# Fitting an antibody Fv to a putative pre-16S rRNA nuclease

How do you cover a surface where acidic and basic side chains lie right beside exposed hydrophobic ones? A binder has to bury the greasy parts while giving a partner to each polar group it takes out of water. That is the problem posed by this site on a bacterial putative pre-16S rRNA nuclease.

Target sequence: MGRALAIDYGRKRCGVAVTDPARIIASPLLTVPSGELEAFLREYIPQENVTDVIIGYPVTMNNLPSESVKYIDPFIARFRKIFPEIPLHLADERFTSQMALQTMIEGGVSKSGRRDKGMADRISASIILQSWLTGRENKNRN

Starting Fv: VH: QVQLVQSGAEVKKPGASVKVSCKASGYTFKFFAAHWVRQAPGQGLEWMGYILASSGETKYNEKFKGKATMTSDTSASTAYMELSSLRSDDTAVYYCARSLSFSLFYMAYWGQGTTVTVSS VL: DIVMTQSPSTLSASVGDRVTITCKASQSIIRHLAWYQQKPGKAPKLLISDASTLESGVPSRFSGSGSGTEFTLTISSLQPDDFATYFCQQDFLLIATFGQGTKLEIK

Predicted starting complex, target first:
């Protein structure tokens, strides 16, 4: 089984997380400028045998588009053209930033450390990925 | 394959500065953090921080803020670490390292180390 | 800040012995732990990632276990080449912290 890779897509920066090959552990990997994300994926996906990609997708509580959709949707379309054989899964990100902050607080990260936007982005991507893994495990039990 | 080659040993007087280089090959330098790890004589390993050239992001261990400055030259695939206001307790071996391709901090690739000696 | 504490600080053992080195974290790090070997005058070598994953080229006599706050490195049958210092390292929440090291001396 190949790795799964999750993206917390932002206007300026993207957080990236990946699994081990057995998809047991989701780990934060890096933060990359949004303009560099395609170049990174073109190299990383074949190198590390990534076979599923997950992207956080902003949906409001009333299922209305958020402002960030206008820069995520062009990336989604581009991804599907470049990697037509790799499934791109959209994941609910409504609470991932709050969960990332809470995770850092519970982990003892200092107030100044919690202002590290790169760290927050990578933890958010890891939360997206872990939630996706958990959802697939529950589906497979049925 | 992945290689990290560091600059040679340095002997400095207190108050001087030193800049250690780490030349990388065998991978796309800007997509992987370059870590710096220090080891004082007879002591354990201390993580100092990293630089990620793609974003310019640096992260420092609080202990080394103000002492160490990490930079990179992506066109030369080289990471740098400068130590300022050297003291005798800055005498150590300084390693650069790169993580596994699926981890930010599991350091699978190491330079040979650079010995910095600060003597009065 | 997460503190990593290794025990023992020094361990003397004979060729063929089973040895165990313990690493304790001051708070849960789940499985975000690596083990390194360092021989005198050499750079550290990554042995184990994610608490129990053996790195390529590492002899199968090395194994890692644990989760949460307590982790072990085990060498099932000590060889002369295993004389070295061993370090654990956590990377939970994107901060790297090494344990103080365990020096393994072979009789």
């Amino acid at each position: 089984m190949g790795r799964a890779l999750a993206i917390d897509y932002g206007r300026k920066r993207c957080g990236v997380a990946v699994t081990d090959p057995a998809r047991i552990i989701a780990s934060p990997l890096l933060t990359v400028p949004s303009g560099e994300l395609e170049a990174f994926l073109r190299e990383y996906i074949p190198q590390e045998n990534v076979t599923d990609v997950i992207i956080g997708y902003p949906v409001t509580m009333n299922n209305l588009p958020s402002e960030s959709v206008k820069y995520i949707d062009p990336f989604i379309a581009r991804f599907r053209k470049i990697f037509p054989e790799i499934p791109l899964h959209l994941a609910d990100e409504r609470f991932t930033s709050q969960m990332a902050l809470q995770t850092m607080i519970e982990g003892g990260v200092s107030k100044s450390g919690r202002r590290d936007k790169g760290m927050a982005d990578r933890i958010s991507a890891s939360i997206i990925l872990q939630s996706w893994l958990t959802g697939r495990e529950n589906k497979n039990r049925n | 394959q992945v290689q990290l080659v560091q600059s040679g040993a340095e002997v400095k007087k207190p108050g001087a500065s030193v800049k250690v280089s780490c030349k990388a090959s065998g991978y796309t330098f800007k997509f992987f953090a370059a870590h710096w790890v220090r080891q004082a004589p007879g002591q354990g390993l201390e993580w100092m921080g990293y630089i990620l050239a793609s974003s310019g992001e640096t992260k420092y261990n609080e202990k080394f803020k103000g002492k160490a400055t990490m930079t990179s030259d992506t066109s030369a695939s080289t990471a740098y670490m400068e130590l300022s206001s050297l003291r005798s307790d800055d005498t150590a071996v300084y390693y650069c390292a790169r993580s596994l391709s699926f981890s930010l901090f599991y350091m699978a690739y190491w330079g040979q180390g650079t010995t910095v000696t600060v003597s009065s | 800040d997460i503190v990593m504490t290794q025990s023992p600080s020094t361990l003397s053992a004979s060729v063929g012995d089973r040895v165990t080195i313990t690493c304790k974290a001051s708070q849960s790090i789940i499985r975000h732990l690596a083990w390194y070997q360092q021989k005198p005058g050499k750079a550290p070598k990554l042995l184990i990632s994610d608490a129990s994953t053996l790195e390529s080229g590492v002899p199968s006599r090395f194994s890692g276990s644990g989760s949460g706050t307590e982790f072990t490195l085990t060498i099932s049958s000590l060889q002369p080449d295993d004389f070295a210092t061993y370090f654990c390292q956590q990377d939970f929440l994107l901060i790297a912290t090494f344990g103080q090291g365990t020096k393994l001396e072979i009789k």

All structures and outcomes here are computational predictions, and none has been tested experimentally. Numbering runs sequentially along each chain and follows no antibody scheme. Each mutant is compared with the parent sequence, meaning the best design up to that point.

## Light Leu94Met

Light Leu94 in CDR-L3 rests against target Pro28, Met119 and Arg122. With methionine there, the calculation is essentially indifferent, and leucine stays. The mutant has no reliable modelled placement, so we can only suppose that one hydrophobic side chain stands in for the other.

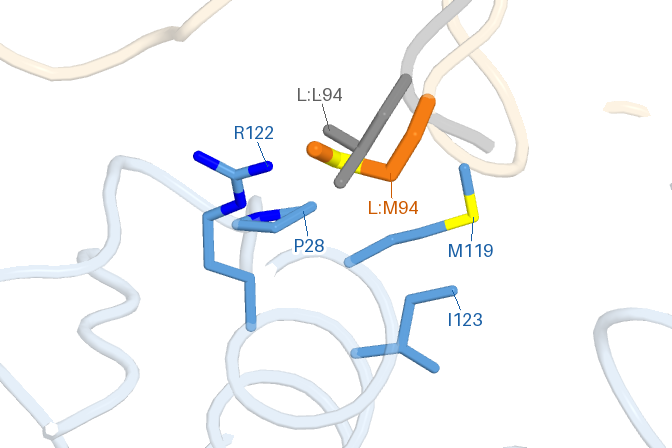
Light Leu94Met, with the old side chain in gray, the new in orange, and target Pro28, Met119, Arg122 and Ile123 in blue. Each close-up shows one of several predicted models, with close polar atoms joined by dashes; only those that persist from model to model count as bonds in the text.

## Heavy Ser101Asp

Heavy Ser101 in CDR-H3 makes a backbone hydrogen bond with target Tyr44, and both touches and hydrogen bonds to target Glu48. The aspartate mutant underperforms in silico. Its contacts are uncertain, but a carboxylate beside Glu48 would probably be repelled.

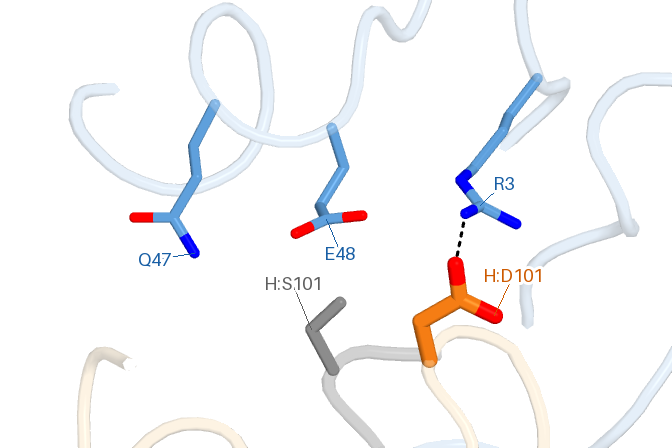
Heavy Ser101Asp beside target Arg3, Gln47 and Glu48.

## Heavy Phe32Leu

Heavy Phe32 in CDR-H1 only grazes target Gln47. Replacing it with leucine is computed to be unfavorable, and the resulting geometry is unclear. So marginal a contact does not explain the loss, though the ring might support the loop's shape.

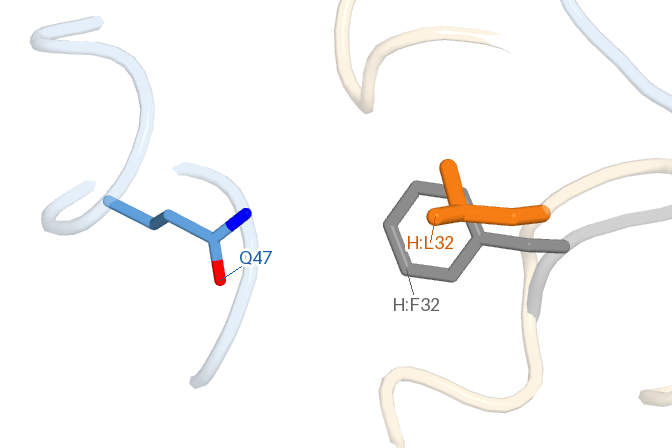
Heavy Phe32Leu near target Gln47.

## Heavy Ser101Tyr

This replacement puts a large aromatic group at heavy Ser101, the hydrogen-bonding partner of target Tyr44 and Glu48. The calculation disfavors it. No trustworthy contacts emerge, but tyrosine holds its hydroxyl much farther from the backbone and may be too big for the space.

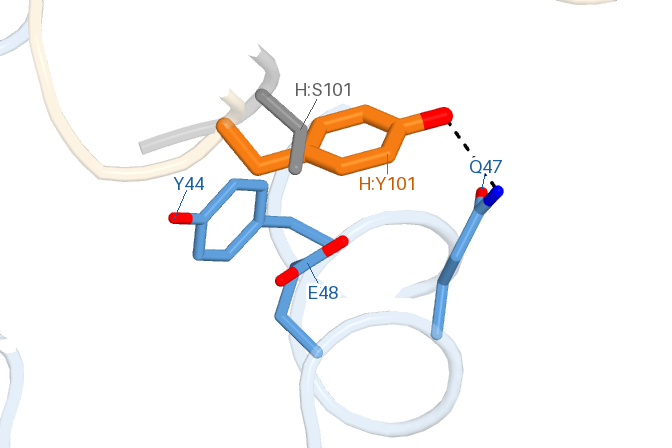
Heavy Ser101Tyr with target Tyr44, Gln47 and Glu48.

## Heavy Leu104Asn

Heavy Leu104 in CDR-H3 lies against target Arg122. With asparagine in its place, the modelled interface deteriorates, and the Fv's position is uncertain. Arginine has a hydrocarbon stalk as well as a charge, and leucine plausibly covers that surface better than a polar amide can.

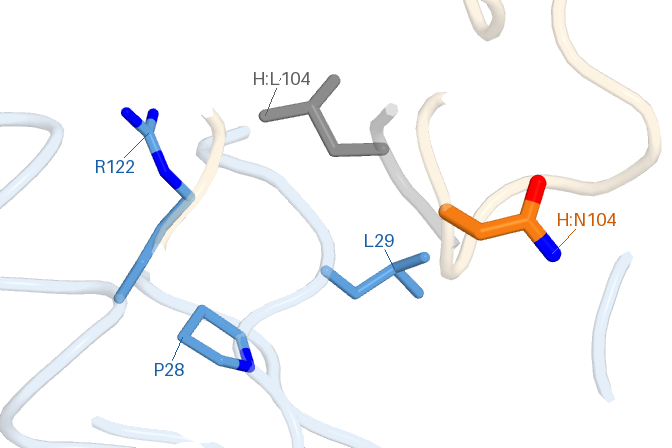
Heavy Leu104Asn with target Pro28, Leu29 and Arg122.

## Heavy Thr28Asp

Heavy Thr28 in CDR-H1 sits against target Glu43 and hydrogen bonds to it. Aspartate here is disfavored by the calculation. The new arrangement cannot be read reliably, but exchanging a hydrogen-bond donor for a negative charge beside glutamate is a likely cause.

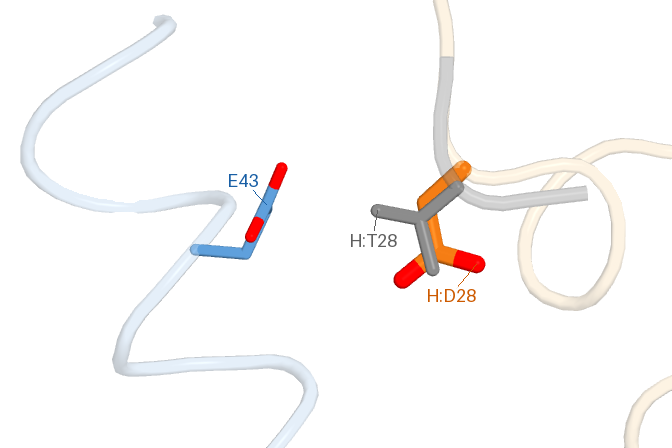
Heavy Thr28Asp next to target Glu43.

## Heavy Ser101Ala

Alanine removes just the hydroxyl from heavy Ser101, which bonds to target Glu48 and, through the backbone, Tyr44. This mutant underperforms in silico and yields no dependable geometry. Since alanine adds neither bulk nor charge, the results at this position together suggest that a hydroxyl on a short side chain is what matters.

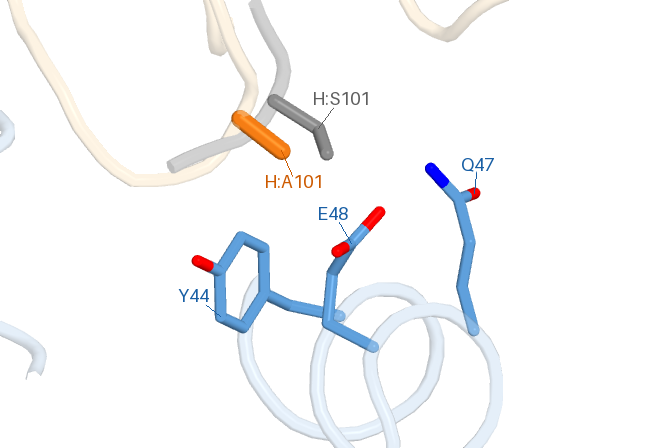
Heavy Ser101Ala alongside target Tyr44, Gln47 and Glu48.

## Heavy Ser54Val

Heavy Ser54 in CDR-H2 makes only glancing contact with target Thr31, Val32 and Pro33. On replacement with valine, the modelled interface improves greatly, and this mutant becomes the parent sequence.

The valine nestles against target Val32, Pro33 and Glu36, where a strand leads into a helix. Its methyl groups probably bury nonpolar surface that the small, polar serine leaves poorly covered. A branched side chain this short also has little flexibility to lose on contact.

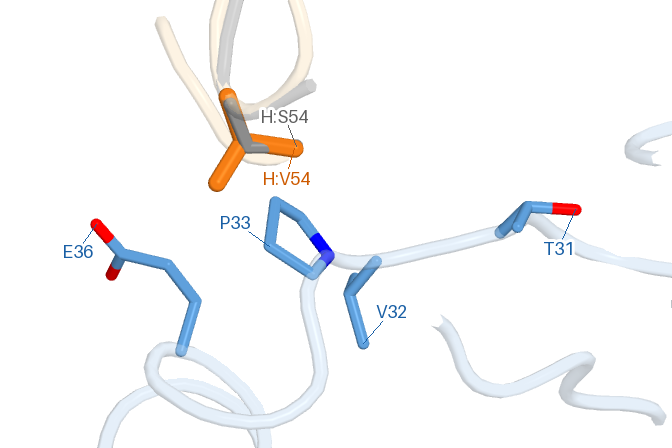
Heavy Ser54Val with target Thr31, Val32, Pro33 and Glu36.

## Heavy Ser103Trp

Heavy Ser103 in CDR-H3 just brushes target Leu29. Tryptophan at this position is computed to be strongly unfavorable. The complex is not modelled with any certainty, but the indole may simply lack room. A lightly contacting residue does not necessarily border an empty pocket.

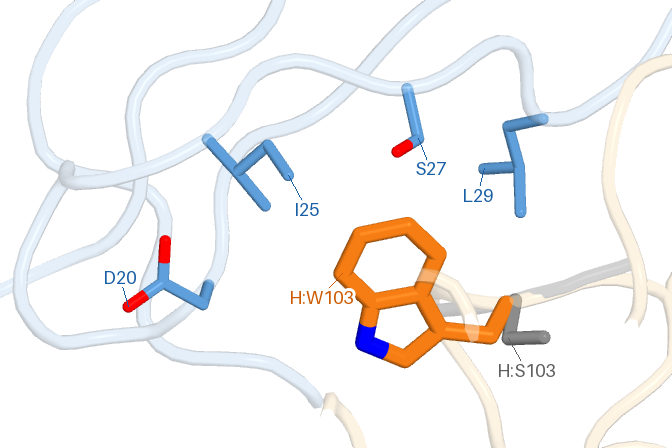
Heavy Ser103Trp with target Asp20, Ile25, Ser27 and Leu29.

## Light Leu94Gln

Glutamine brings an amide to the spot where light Leu94 meets target Pro28, Met119 and Arg122. The mutant outperforms the parent sequence in silico, so the replacement is carried forward with heavy Ser54Val.

The glutamine keeps contact with Met119 and adds a hydrogen bond to Arg122. Elsewhere, light Gln27 gains a hydrogen bond to the backbone of target Gly107. Methionine, of similar length, makes no difference in the starting background, which points to the polar tip as the useful feature.

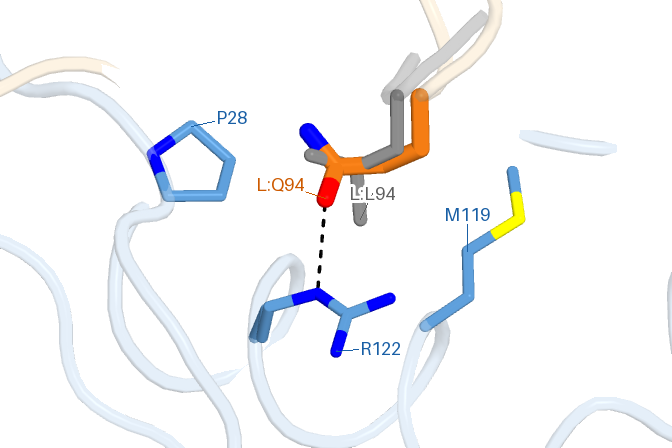
Light Leu94Gln among target Pro28, Met119 and Arg122.

## Light Arg31Trp

In the current parent sequence, light Arg31 in CDR-L1 has only faint contact with target Ile25. The calculation strongly disfavors tryptophan here. The new ring does settle against Ile25, so the contacts do not account for the result. Losing the charge or adding rigid bulk could be responsible.

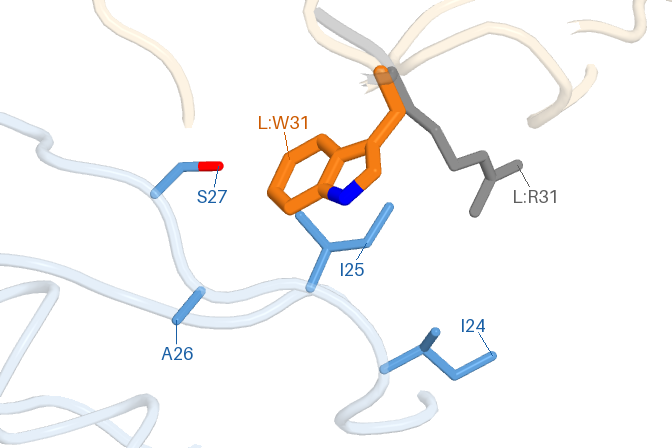
Light Arg31Trp beside target Ile24, Ile25, Ala26 and Ser27.

## Heavy Tyr50Pro

Heavy Tyr50 in CDR-H2 hydrogen bonds to target Arg122. With proline, the modelled interface deteriorates sharply, leaving no credible placement. Proline cannot supply that bond, and because it lacks a backbone NH and restricts the chain, it may also distort the strand leading into the loop.

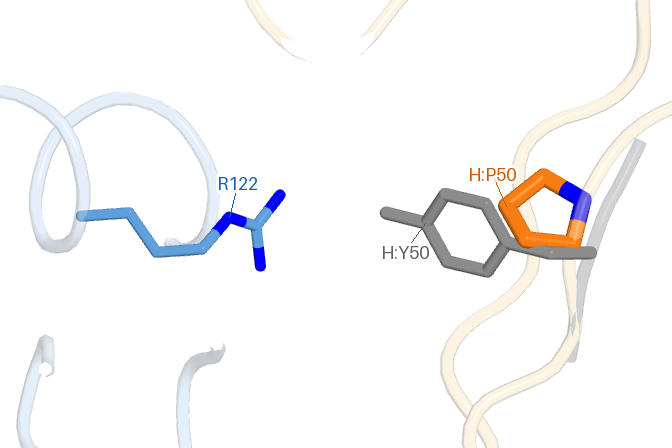
Heavy Tyr50Pro, overlaid on the earlier design's pose, near target Arg122.

## Heavy Thr28Gln

Here a longer neutral side chain replaces heavy Thr28, which touches and hydrogen bonds to target Glu43. The change is computed to be unfavorable.

Glutamine still touches Glu43 but makes no hydrogen bond. The contact of heavy Phe31 with Glu43 also disappears, as does the bond from light Gln27 to target Gly107. Taken with the aspartate mutant, this suggests the position needs a donor with threonine's short reach.

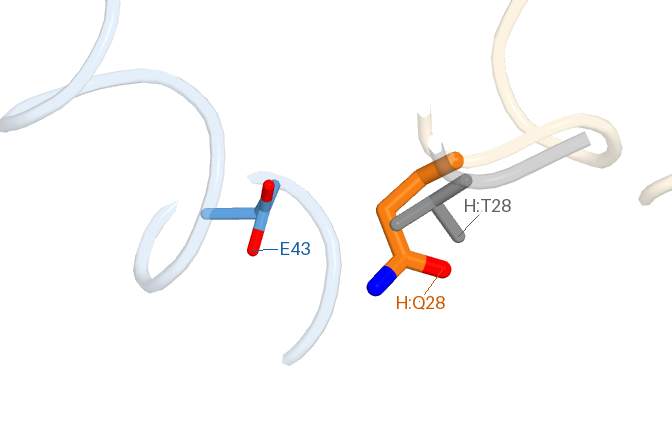
Heavy Thr28Gln next to target Glu43.

## Heavy Phe102His

Heavy Phe102 in CDR-H3 leans on target Arg3. Histidine is favored by the calculation and joins the parent sequence.

The imidazole preserves the contact with Arg3 and adds a hydrogen bond to it. Meanwhile heavy Val54 picks up target Val32, a contact that comes and goes between models, and light Leu93 loses target Thr103. The likely advantage is a flat ring that, when neutral, can also accept a hydrogen bond from arginine.

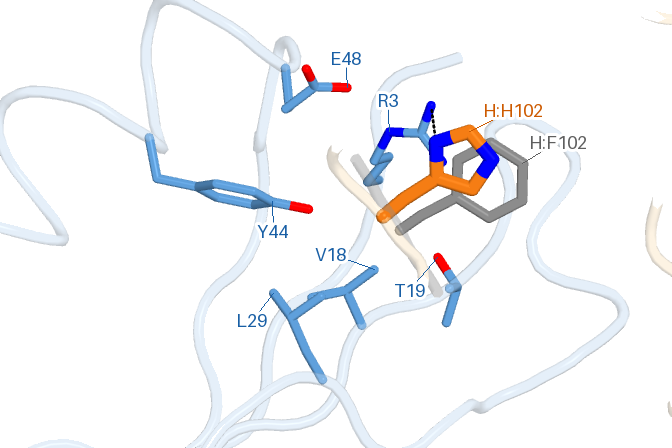
Heavy Phe102His with target Arg3, Val18, Leu29, Tyr44 and Glu48.

## Heavy Phe31Met

Heavy Phe31 in CDR-H1 spans Ala39, Phe40 and Glu43 on a target helix. The methionine mutant underperforms by a wide margin in silico. Of those contacts only Phe40 remains, and heavy Val54 loses target Val32. A flexible chain apparently cannot cover the helix face as a broad ring does.

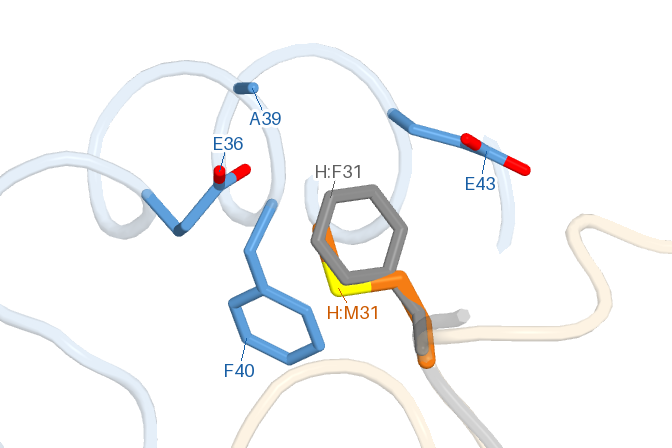
Heavy Phe31Met with target Glu36, Ala39, Phe40 and Glu43.

## Heavy Val54Met

Heavy Val54 contacts target Val32, Pro33 and Glu36. Lengthening it to methionine is strongly disfavored by the calculation. Methionine retains Val32 and Pro33 but loses Glu36, a modest change for so large an effect. With serine also well behind valine, compact branched shape seems to count along with hydrophobicity.

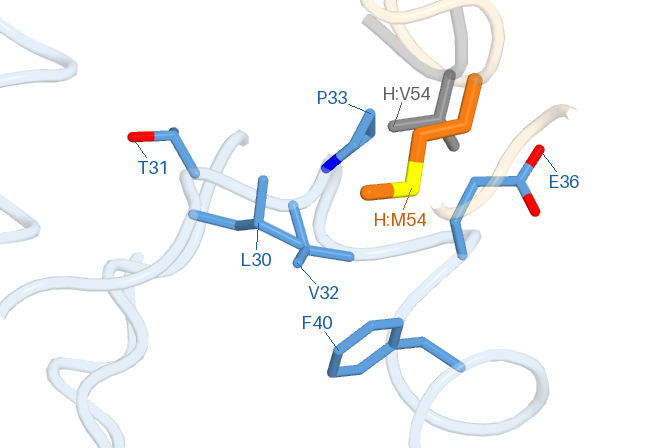
Heavy Val54Met with target Leu30, Val32, Pro33, Glu36 and Phe40.

## Heavy Phe31Leu

Leucine puts a branched aliphatic group where heavy Phe31 covers target Ala39, Phe40 and Glu43. The modelled interface deteriorates severely, and phenylalanine stays. The new contacts cannot be assigned with confidence, but as with methionine, hydrophobicity alone appears insufficient to replace the ring.

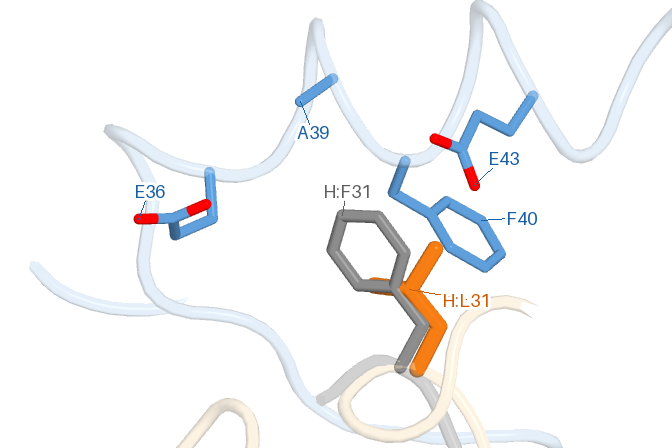
Heavy Phe31Leu alongside target Glu36, Ala39, Phe40 and Glu43.

## Heavy Ser54Val + heavy Phe102His + light Leu94Gln

The best design overall carries these three replacements. It far outperforms the starting Fv in silico, and its interface is predicted with confidence. In this model, light Gln94 lies against target Pro28, Met119 and Arg122, hydrogen bonding to both Arg122 and the Met119 backbone.

Final Fv: VH: QVQLVQSGAEVKKPGASVKVSCKASGYTFKFFAAHWVRQAPGQGLEWMGYILAVSGETKYNEKFKGKATMTSDTSASTAYMELSSLRSDDTAVYYCARSLSHSLFYMAYWGQGTTVTVSS VL: DIVMTQSPSTLSASVGDRVTITCKASQSIIRHLAWYQQKPGKAPKLLISDASTLESGVPSRFSGSGSGTEFTLTISSLQPDDFATYFCQQDFLQIATFGQGTKLEIK

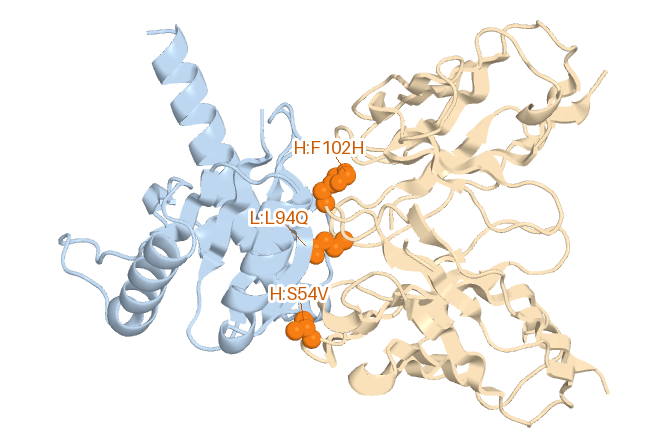
The whole final complex, with the target in pale blue, the binder in pale orange, and side chains that differ from the start as orange spheres.

## What this target wants from a binder

The predictions favor closely fitted nonpolar groups along the target stretch from Val32 to Glu43: a compact valine at heavy 54 and an aromatic ring at heavy 31. Opposite target Glu43 and Glu48, they favor the short hydroxyl side chains of heavy Thr28 and Ser101.

At the target's arginines, they favor combining close contact with hydrogen bonding, as heavy His102 does at Arg3 and light Gln94 at Arg122. Heavy Tyr50 and Leu104 also engage Arg122 and are worth keeping. Modelled salt bridges join heavy Lys30, Glu57 and Lys59 to target Glu36, Arg122 and Asp116 respectively, although no mutant tests them.

The calculations argue against aspartate facing the target's glutamates, tryptophan at heavy 103 or light 31, proline at heavy 50, and leucine at heavy 32. They also discourage treating hydrophobic residues as interchangeable, particularly at heavy 31 and 54, where shape appears to decide the fit.